User: The target is the phosphatase-like domain-containing, beta-lactamase hydrolase-like protein from Betaproteobacteria.

Target sequence: MKINKINEEISVSEQINVDDLKIIKDAGFNTIICNRPDNESADQTPQEIIKSAAESVGLNYSFIPIFPGQFTQQAVDEFNEIFLEKENGPIFAYCRTGTRSCTLWALANRDKMSGNEIVEQAKGAGYDLSQLFL

Starting minibinder: QNFFSDKEIEQIVDQAMFFYLEQNGGDLSNFDEDEFEAAVVQLFQRAMQRKQRQQPPSEEQQEEDLERVLREMRRQIRYLLREYRRRR

Advisor: All structures and binding outcomes here are computed predictions, not measurements.

User: In binder helix 1, glutamate 10 salt-bridges to target Arg96 and hydrogen-bonds to Thr97, while methionine 17 touches target Gly69. Would mutating glutamate 10 to tyrosine and methionine 17 to leucine loosen the grip?

Advisor: Yes, the predicted grip loosens greatly, so the parent stays. The tyrosine hydrogen-bonds to target Arg100 instead, and the leucine meets target Pro68. Losing the salt bridge may hurt, though neither mutation is isolated.

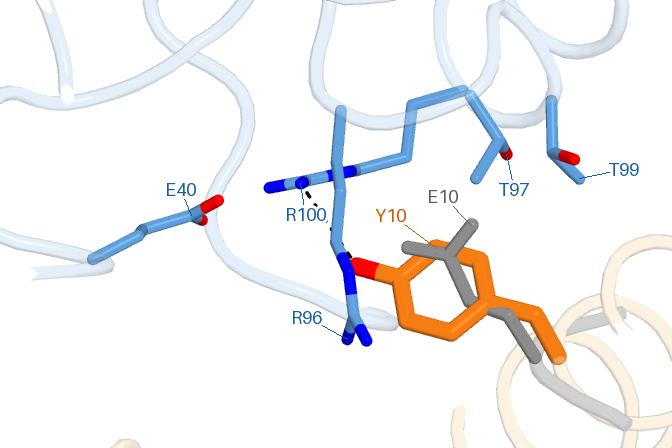
Glutamate 10 to tyrosine, old side chain gray and new orange, with target Arg96, Thr97 and Arg100 in blue. Only one of the repeated predictions is pictured each time, with dashes for its possible hydrogen bonds; the discussion ignores those that don't recur across predictions.

User: Identify the impact of arginine 50 to methionine in helix 2 and glutamine 76 to arginine in helix 3. The former pairs with target Asp128; the latter rests against target Pro68.

Advisor: Predicted binding strength drops sharply, and the parent stands. The mutant has no reliable placement, but methionine cannot form a salt bridge, which plausibly contributes.

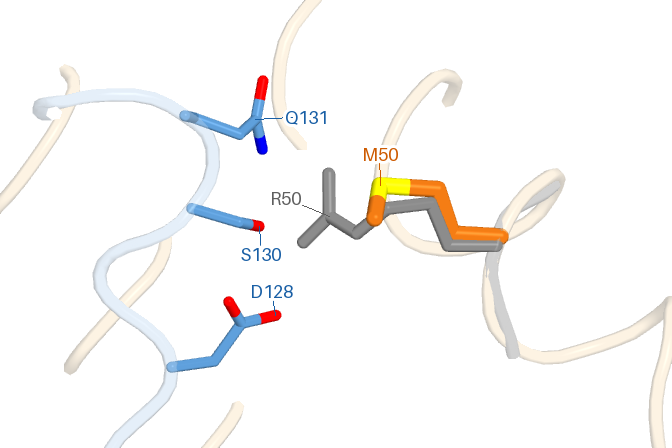
Arginine 50 to methionine, overlaid on the parent's pose, with target Asp128, Ser130 and Gln131.

User: Any binding penalty from arginine 75 to aspartate and arginine 87 to phenylalanine? These helix 3 residues sit by target Arg96 and Phe67, respectively.

Advisor: Essentially none is predicted, and no bonus either, so neither is kept. Neither new residue touches the target consistently. Relieving charge repulsion may offset a lost contact, or both positions may matter little.

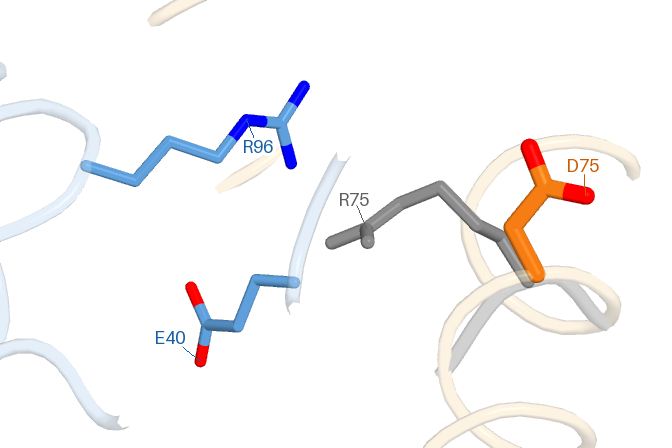
Arginine 75 to aspartate, with target Glu40 and Arg96.

User: Would arginine 75 to glycine with tyrosine 79 to histidine cost grip? That helix 3 tyrosine lies against target Glu40, Phe67 and Pro68.

Advisor: Yes, the modelled grip is far looser, with no trustworthy pose, and the parent remains. Glycine may destabilize the helix, and histidine may cover this patch poorly.

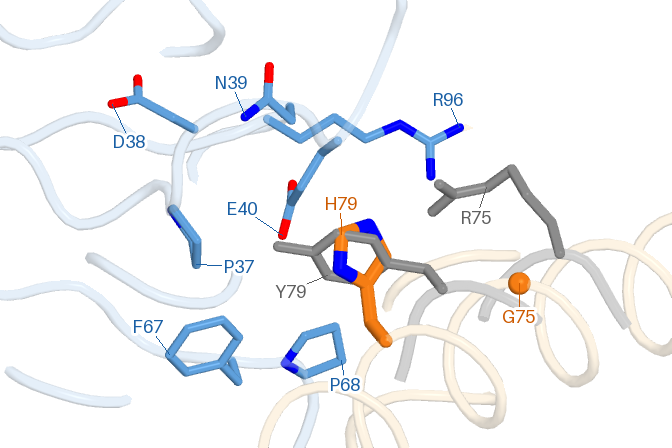
Tyrosine 79 to histidine and arginine 75 to glycine, with target Glu40, Phe67, Pro68 and Arg96.

User: Identify the impact of phenylalanine 19 to tyrosine in helix 1 and alanine 47 to leucine in helix 2. The ring contacts target Leu132; the alanine grazes target Gln131.

Advisor: Computed binding strength decreases, so both are dropped. The tyrosine adds a hydrogen bond to target Gln131's backbone, and the leucine presses against that residue, while binder Gln11 loses target Tyr127. These contacts do not clearly explain the decline.

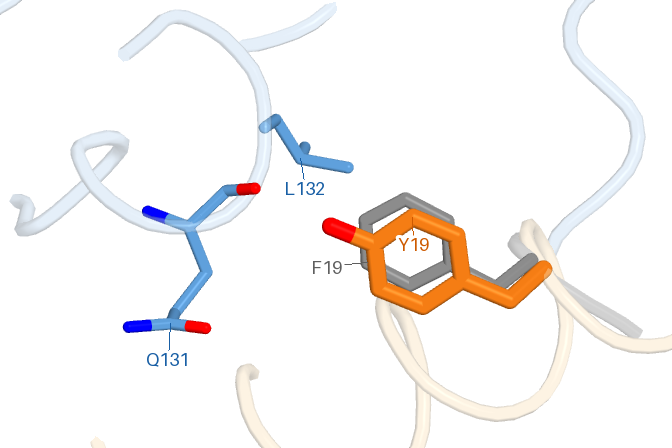
Phenylalanine 19 to tyrosine, with target Gln131 and Leu132.

User: Any penalty from phenylalanine 18 to leucine with arginine 87 to isoleucine? The helix 1 ring touches target Phe71 and Leu132; the arginine touches target Phe67.

Advisor: Yes, a large predicted penalty, leaving the parent unchanged. The leucine keeps both partners and adds target Thr103, but the isoleucine finds no lasting contact. The binder shifts, and its Lys7 and Glu10 lose interactions with target Thr97, possibly explaining the cost.

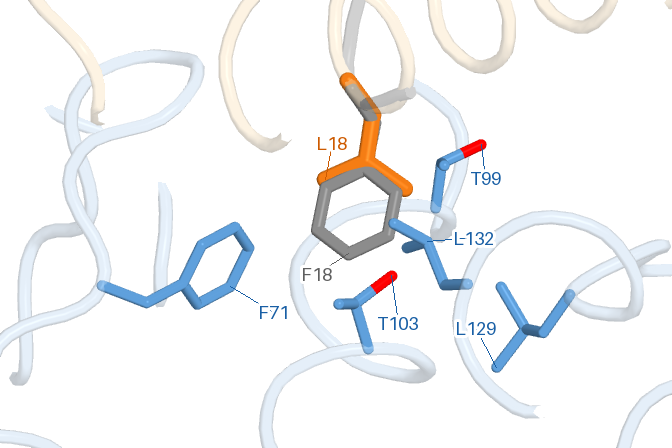
Phenylalanine 18 to leucine, the parent overlaid on the new pose, with target Phe71, Thr103 and Leu132.

User: Would glutamine 11 to asparagine with tyrosine 79 to tryptophan loosen the grip? The helix 1 glutamine contacts target Thr99, Tyr127 and the Asp128 backbone.

Advisor: Yes, it is predicted to loosen severely, and neither carries forward. The asparagine reaches only target Thr99, while the tryptophan adds target Pro37 and a hydrogen bond to the Asn39 backbone. The bulkier ring may fit awkwardly, but the contacts leave the cause unclear.

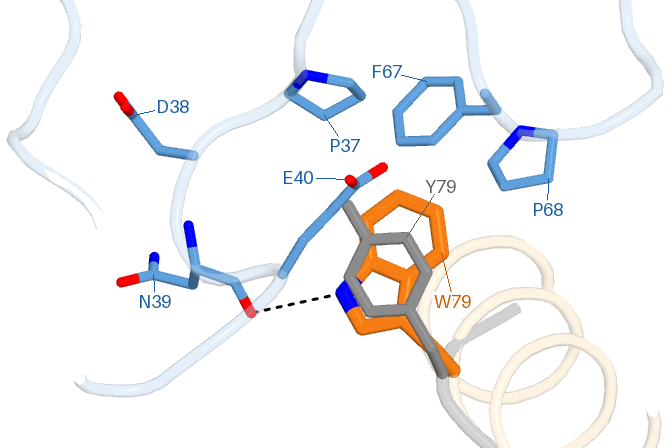
Tyrosine 79 to tryptophan, with target Pro37, Asn39, Glu40 and Phe67.

User: Identify the impact of lysine 7 to tyrosine in helix 1 and leucine 80 to phenylalanine in helix 3. The lysine hydrogen-bonds to target Gly126's backbone; the leucine touches target Phe67 and Pro68.

Advisor: Expected binding strength falls steeply, so the parent stays. No dependable pose emerges. Losing the lysine's bond or crowding the target's loop could be responsible.

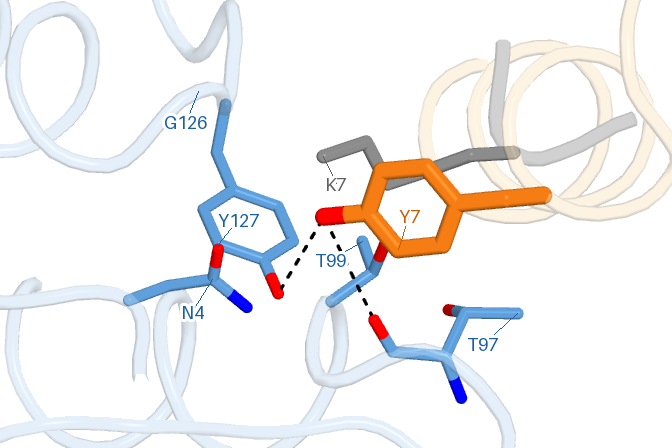
Lysine 7 to tyrosine, with target Thr97, Gly126 and Tyr127.

User: Any penalty from glutamate 10 to aspartate, facing target Arg96, with tyrosine 79 to phenylalanine, facing target Phe67?

Advisor: None; it is a predicted bonus, and this mutant becomes the parent. The aspartate preserves the bonds to target Arg96 and Thr97. The phenylalanine keeps the tyrosine's partners and adds target Pro37 and Asn39. A less flexible acid or a ring that nestles closer without its hydroxyl could each help.

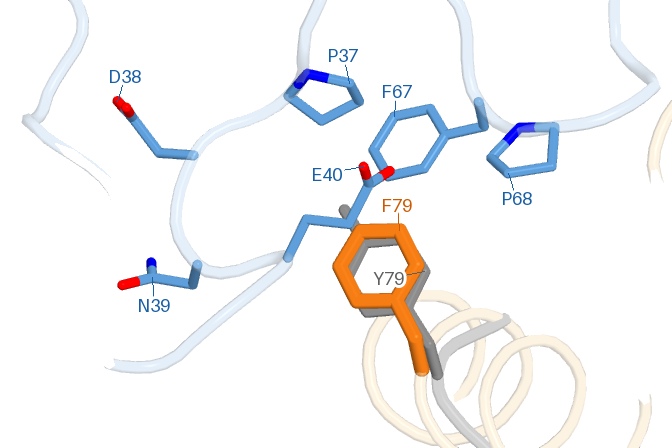
Tyrosine 79 to phenylalanine, with target Pro37, Asn39, Glu40, Phe67 and Pro68.

User: Would aspartate 14 to glutamine in helix 1 and leucine 43 to valine in helix 2 cost grip? The aspartate skims target Pro68, Gly69, Thr99 and Arg100; the leucine brushes target Gln131.

Advisor: No, the modelled grip tightens, making this the parent. The glutamine settles against target Pro68 and Arg100, and the valine's backbone hydrogen-bonds to target Gln131. Glutamine's length may fill a gap, while the smaller valine may let its helix approach.

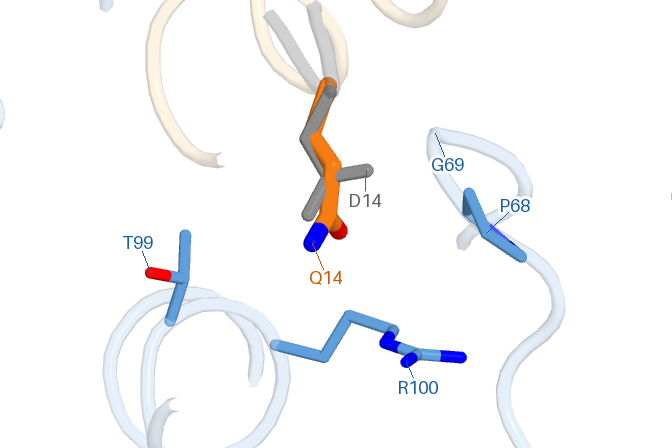
Aspartate 14 to glutamine, with target Pro68, Gly69, Thr99 and Arg100.

User: Identify the impact of phenylalanine 19 to asparagine and leucine 28 to lysine. The ring now contacts target Gln131 and Leu132; the leucine, in a loop, hardly reaches target Gln70.

Advisor: Predicted binding strength decreases, and the parent holds. The lysine hydrogen-bonds to target Gln70, but the asparagine only grazes target Leu132, and binder Val43 and Arg46 lose target Gln131. Lost hydrophobic packing probably outweighs the polar gains.

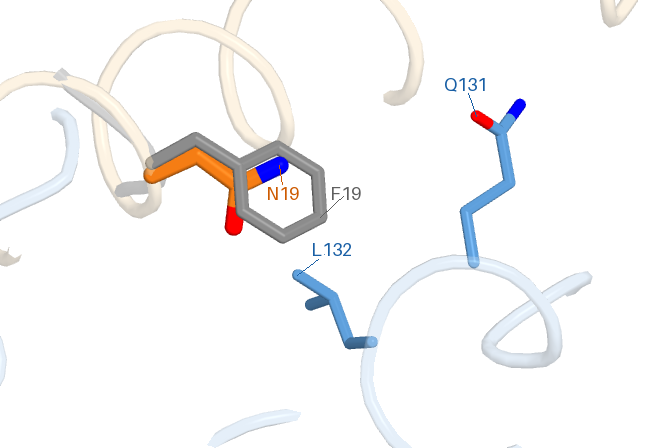
Phenylalanine 19 to asparagine, with target Gln131 and Leu132.

User: Any penalty from phenylalanine 3 to tyrosine with phenylalanine 18 to leucine? The first, in a loop, has no regular partner; the second now touches target Phe71, Leu107 and Leu132.

Advisor: No appreciable penalty or bonus is computed, so the parent stays. The tyrosine remains unengaged, and the leucine loses only target Leu107. Leucine thus seems tolerable here; its earlier setback may reflect the accompanying isoleucine or the different parent.

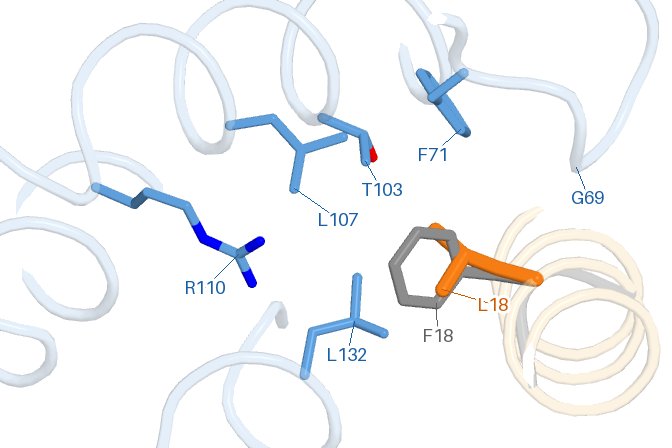
Phenylalanine 18 to leucine, with target Phe71, Leu107 and Leu132.

User: Would lysine 7 to phenylalanine with aspartate 10 to asparagine loosen the grip? They bond to target Gly126 and Arg96, respectively.

Advisor: Yes, the predicted grip weakens drastically, and both are discarded. The placement is uncertain, but phenylalanine cannot supply the lysine's hydrogen bond, nor asparagine the salt bridge, so neighboring anchors may fail together.

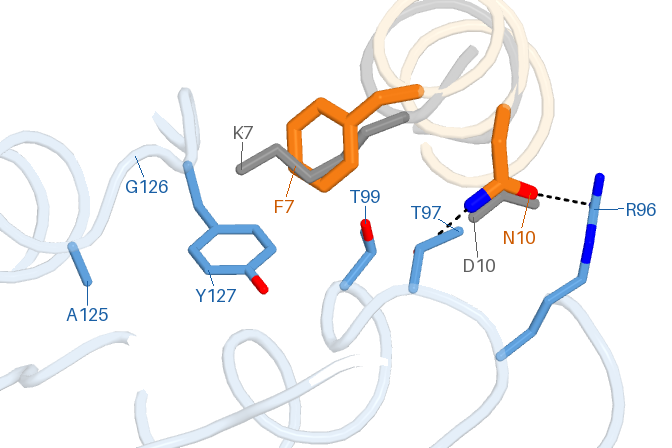
Lysine 7 to phenylalanine and aspartate 10 to asparagine, with target Arg96, Thr97, Gly126 and Tyr127.

User: Identify the impact of arginine 46 to isoleucine and arginine 50 to methionine. Both touch target Gln131 from helix 2, and the latter also bonds to target Asp128 and Ser130.

Advisor: Modelled binding strength plunges, with no reliable pose, and the parent remains. Both mutants lacking binder Arg50 fare badly, suggesting its salt bridge matters, although each carries another mutation.

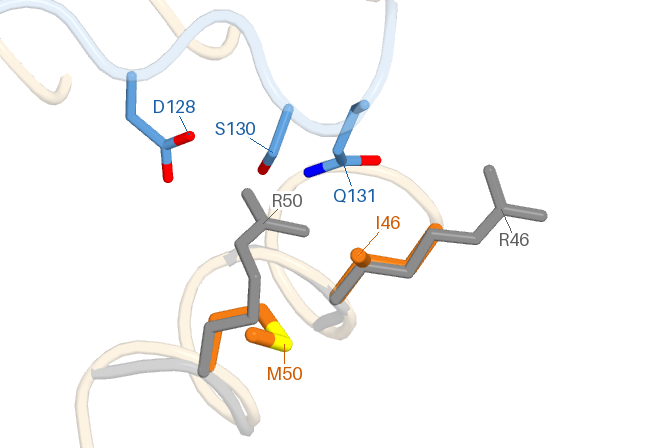
Arginine 50 to methionine and arginine 46 to isoleucine, overlaid on the parent's pose, with target Asp128, Ser130 and Gln131.

User: Any penalty from glutamine 11 to threonine and leucine 80 to threonine? The glutamine contacts target Thr99 and the Asp128 backbone; the leucine contacts target Phe67 and Pro68.

Advisor: None; a bonus is predicted, and this becomes the parent. Binder Thr11 hydrogen-bonds to target Thr99, while binder Thr80 merely brushes target Pro68 and Gln70. Asparagine also bonds to that threonine in a much poorer mutant, so the bond alone does not explain the gain.

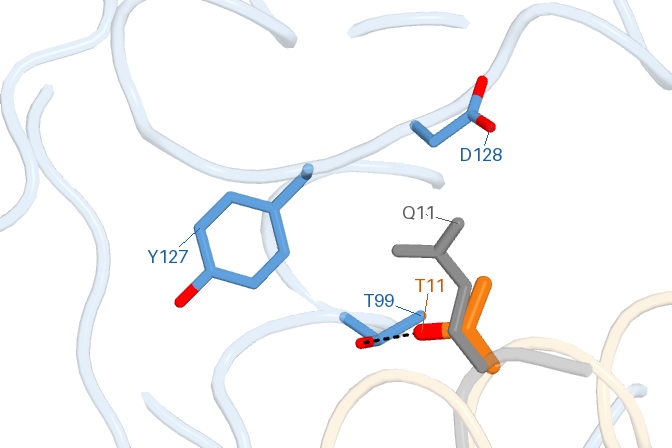
Glutamine 11 to threonine, with target Thr99, Tyr127 and Asp128.

User: Would aspartate 10 to glutamate, beside target Arg96, with glutamine 76 to arginine, beside target Pro68, cost grip?

Advisor: Yes, the expected grip is much looser, with no convincing pose, so neither is kept. Glutamate is accommodated in the starting design, whereas both mutants with binder Arg76 fare badly. Arginine's bulk or charge is therefore the likelier cause.

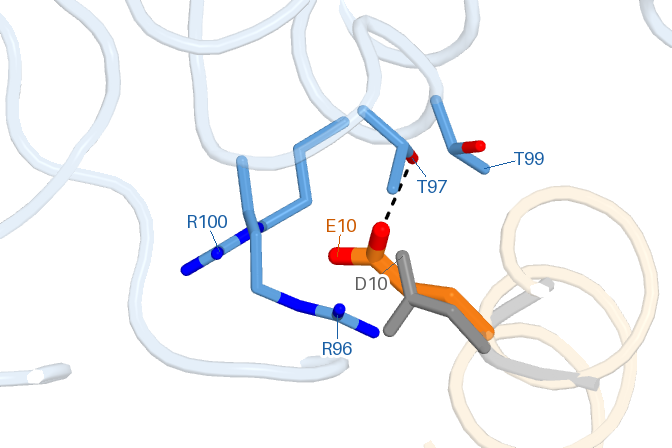
Aspartate 10 to glutamate, with target Arg96, Thr97, Thr99 and Arg100.

User: Which design is best overall?

Advisor: The current parent, carrying Asp10, Thr11, Gln14, Val43, Phe79 and Thr80. It is predicted to bind far better than the start, with a confidently modelled interface.

Final sequence: QNFFSDKEIDTIVQQAMFFYLEQNGGDLSNFDEDEFEAAVVQVFQRAMQRKQRQQPPSEEQQEEDLERVLREMRRQIRFTLREYRRRR

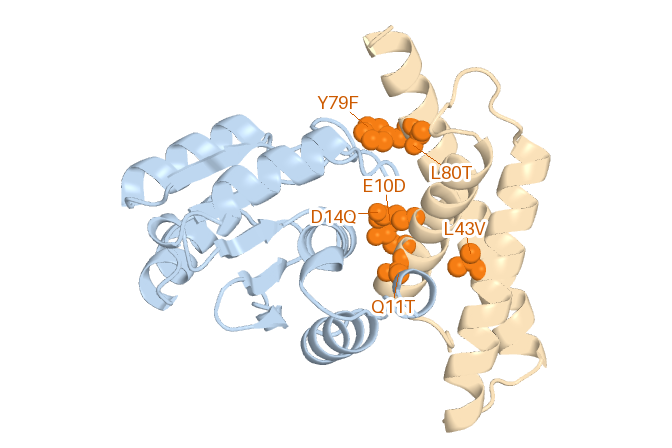
The final complex, target pale blue and binder pale orange, with side chains that differ from the start as orange spheres.

User: What does this target want from a binder?

Advisor: The predictions favor polar anchors beside hydrophobic packing, though paired mutations leave individual credit uncertain. On binder helix 1, they favor lysine 7 at target Gly126, a short acid at 10 for target Arg96 and Thr97, threonine 11 at target Thr99, and glutamine 14 reaching target Pro68 and Arg100. Hydrophobic residues at binder 18 and 19 cover target Phe71 and Leu132.

On helix 2, they favor valine 43 and arginine 46 by target Gln131, with arginine 50 pairing with target Asp128. On helix 3, they favor glutamine 76 and phenylalanine 79 against the target's Phe67 and Pro68 patch, while position 80 accepts a small polar residue.

They argue against neutralizing binder positions 7, 10 and 50, and against polar residues at 19, arginine at 76, and histidine or tryptophan at 79.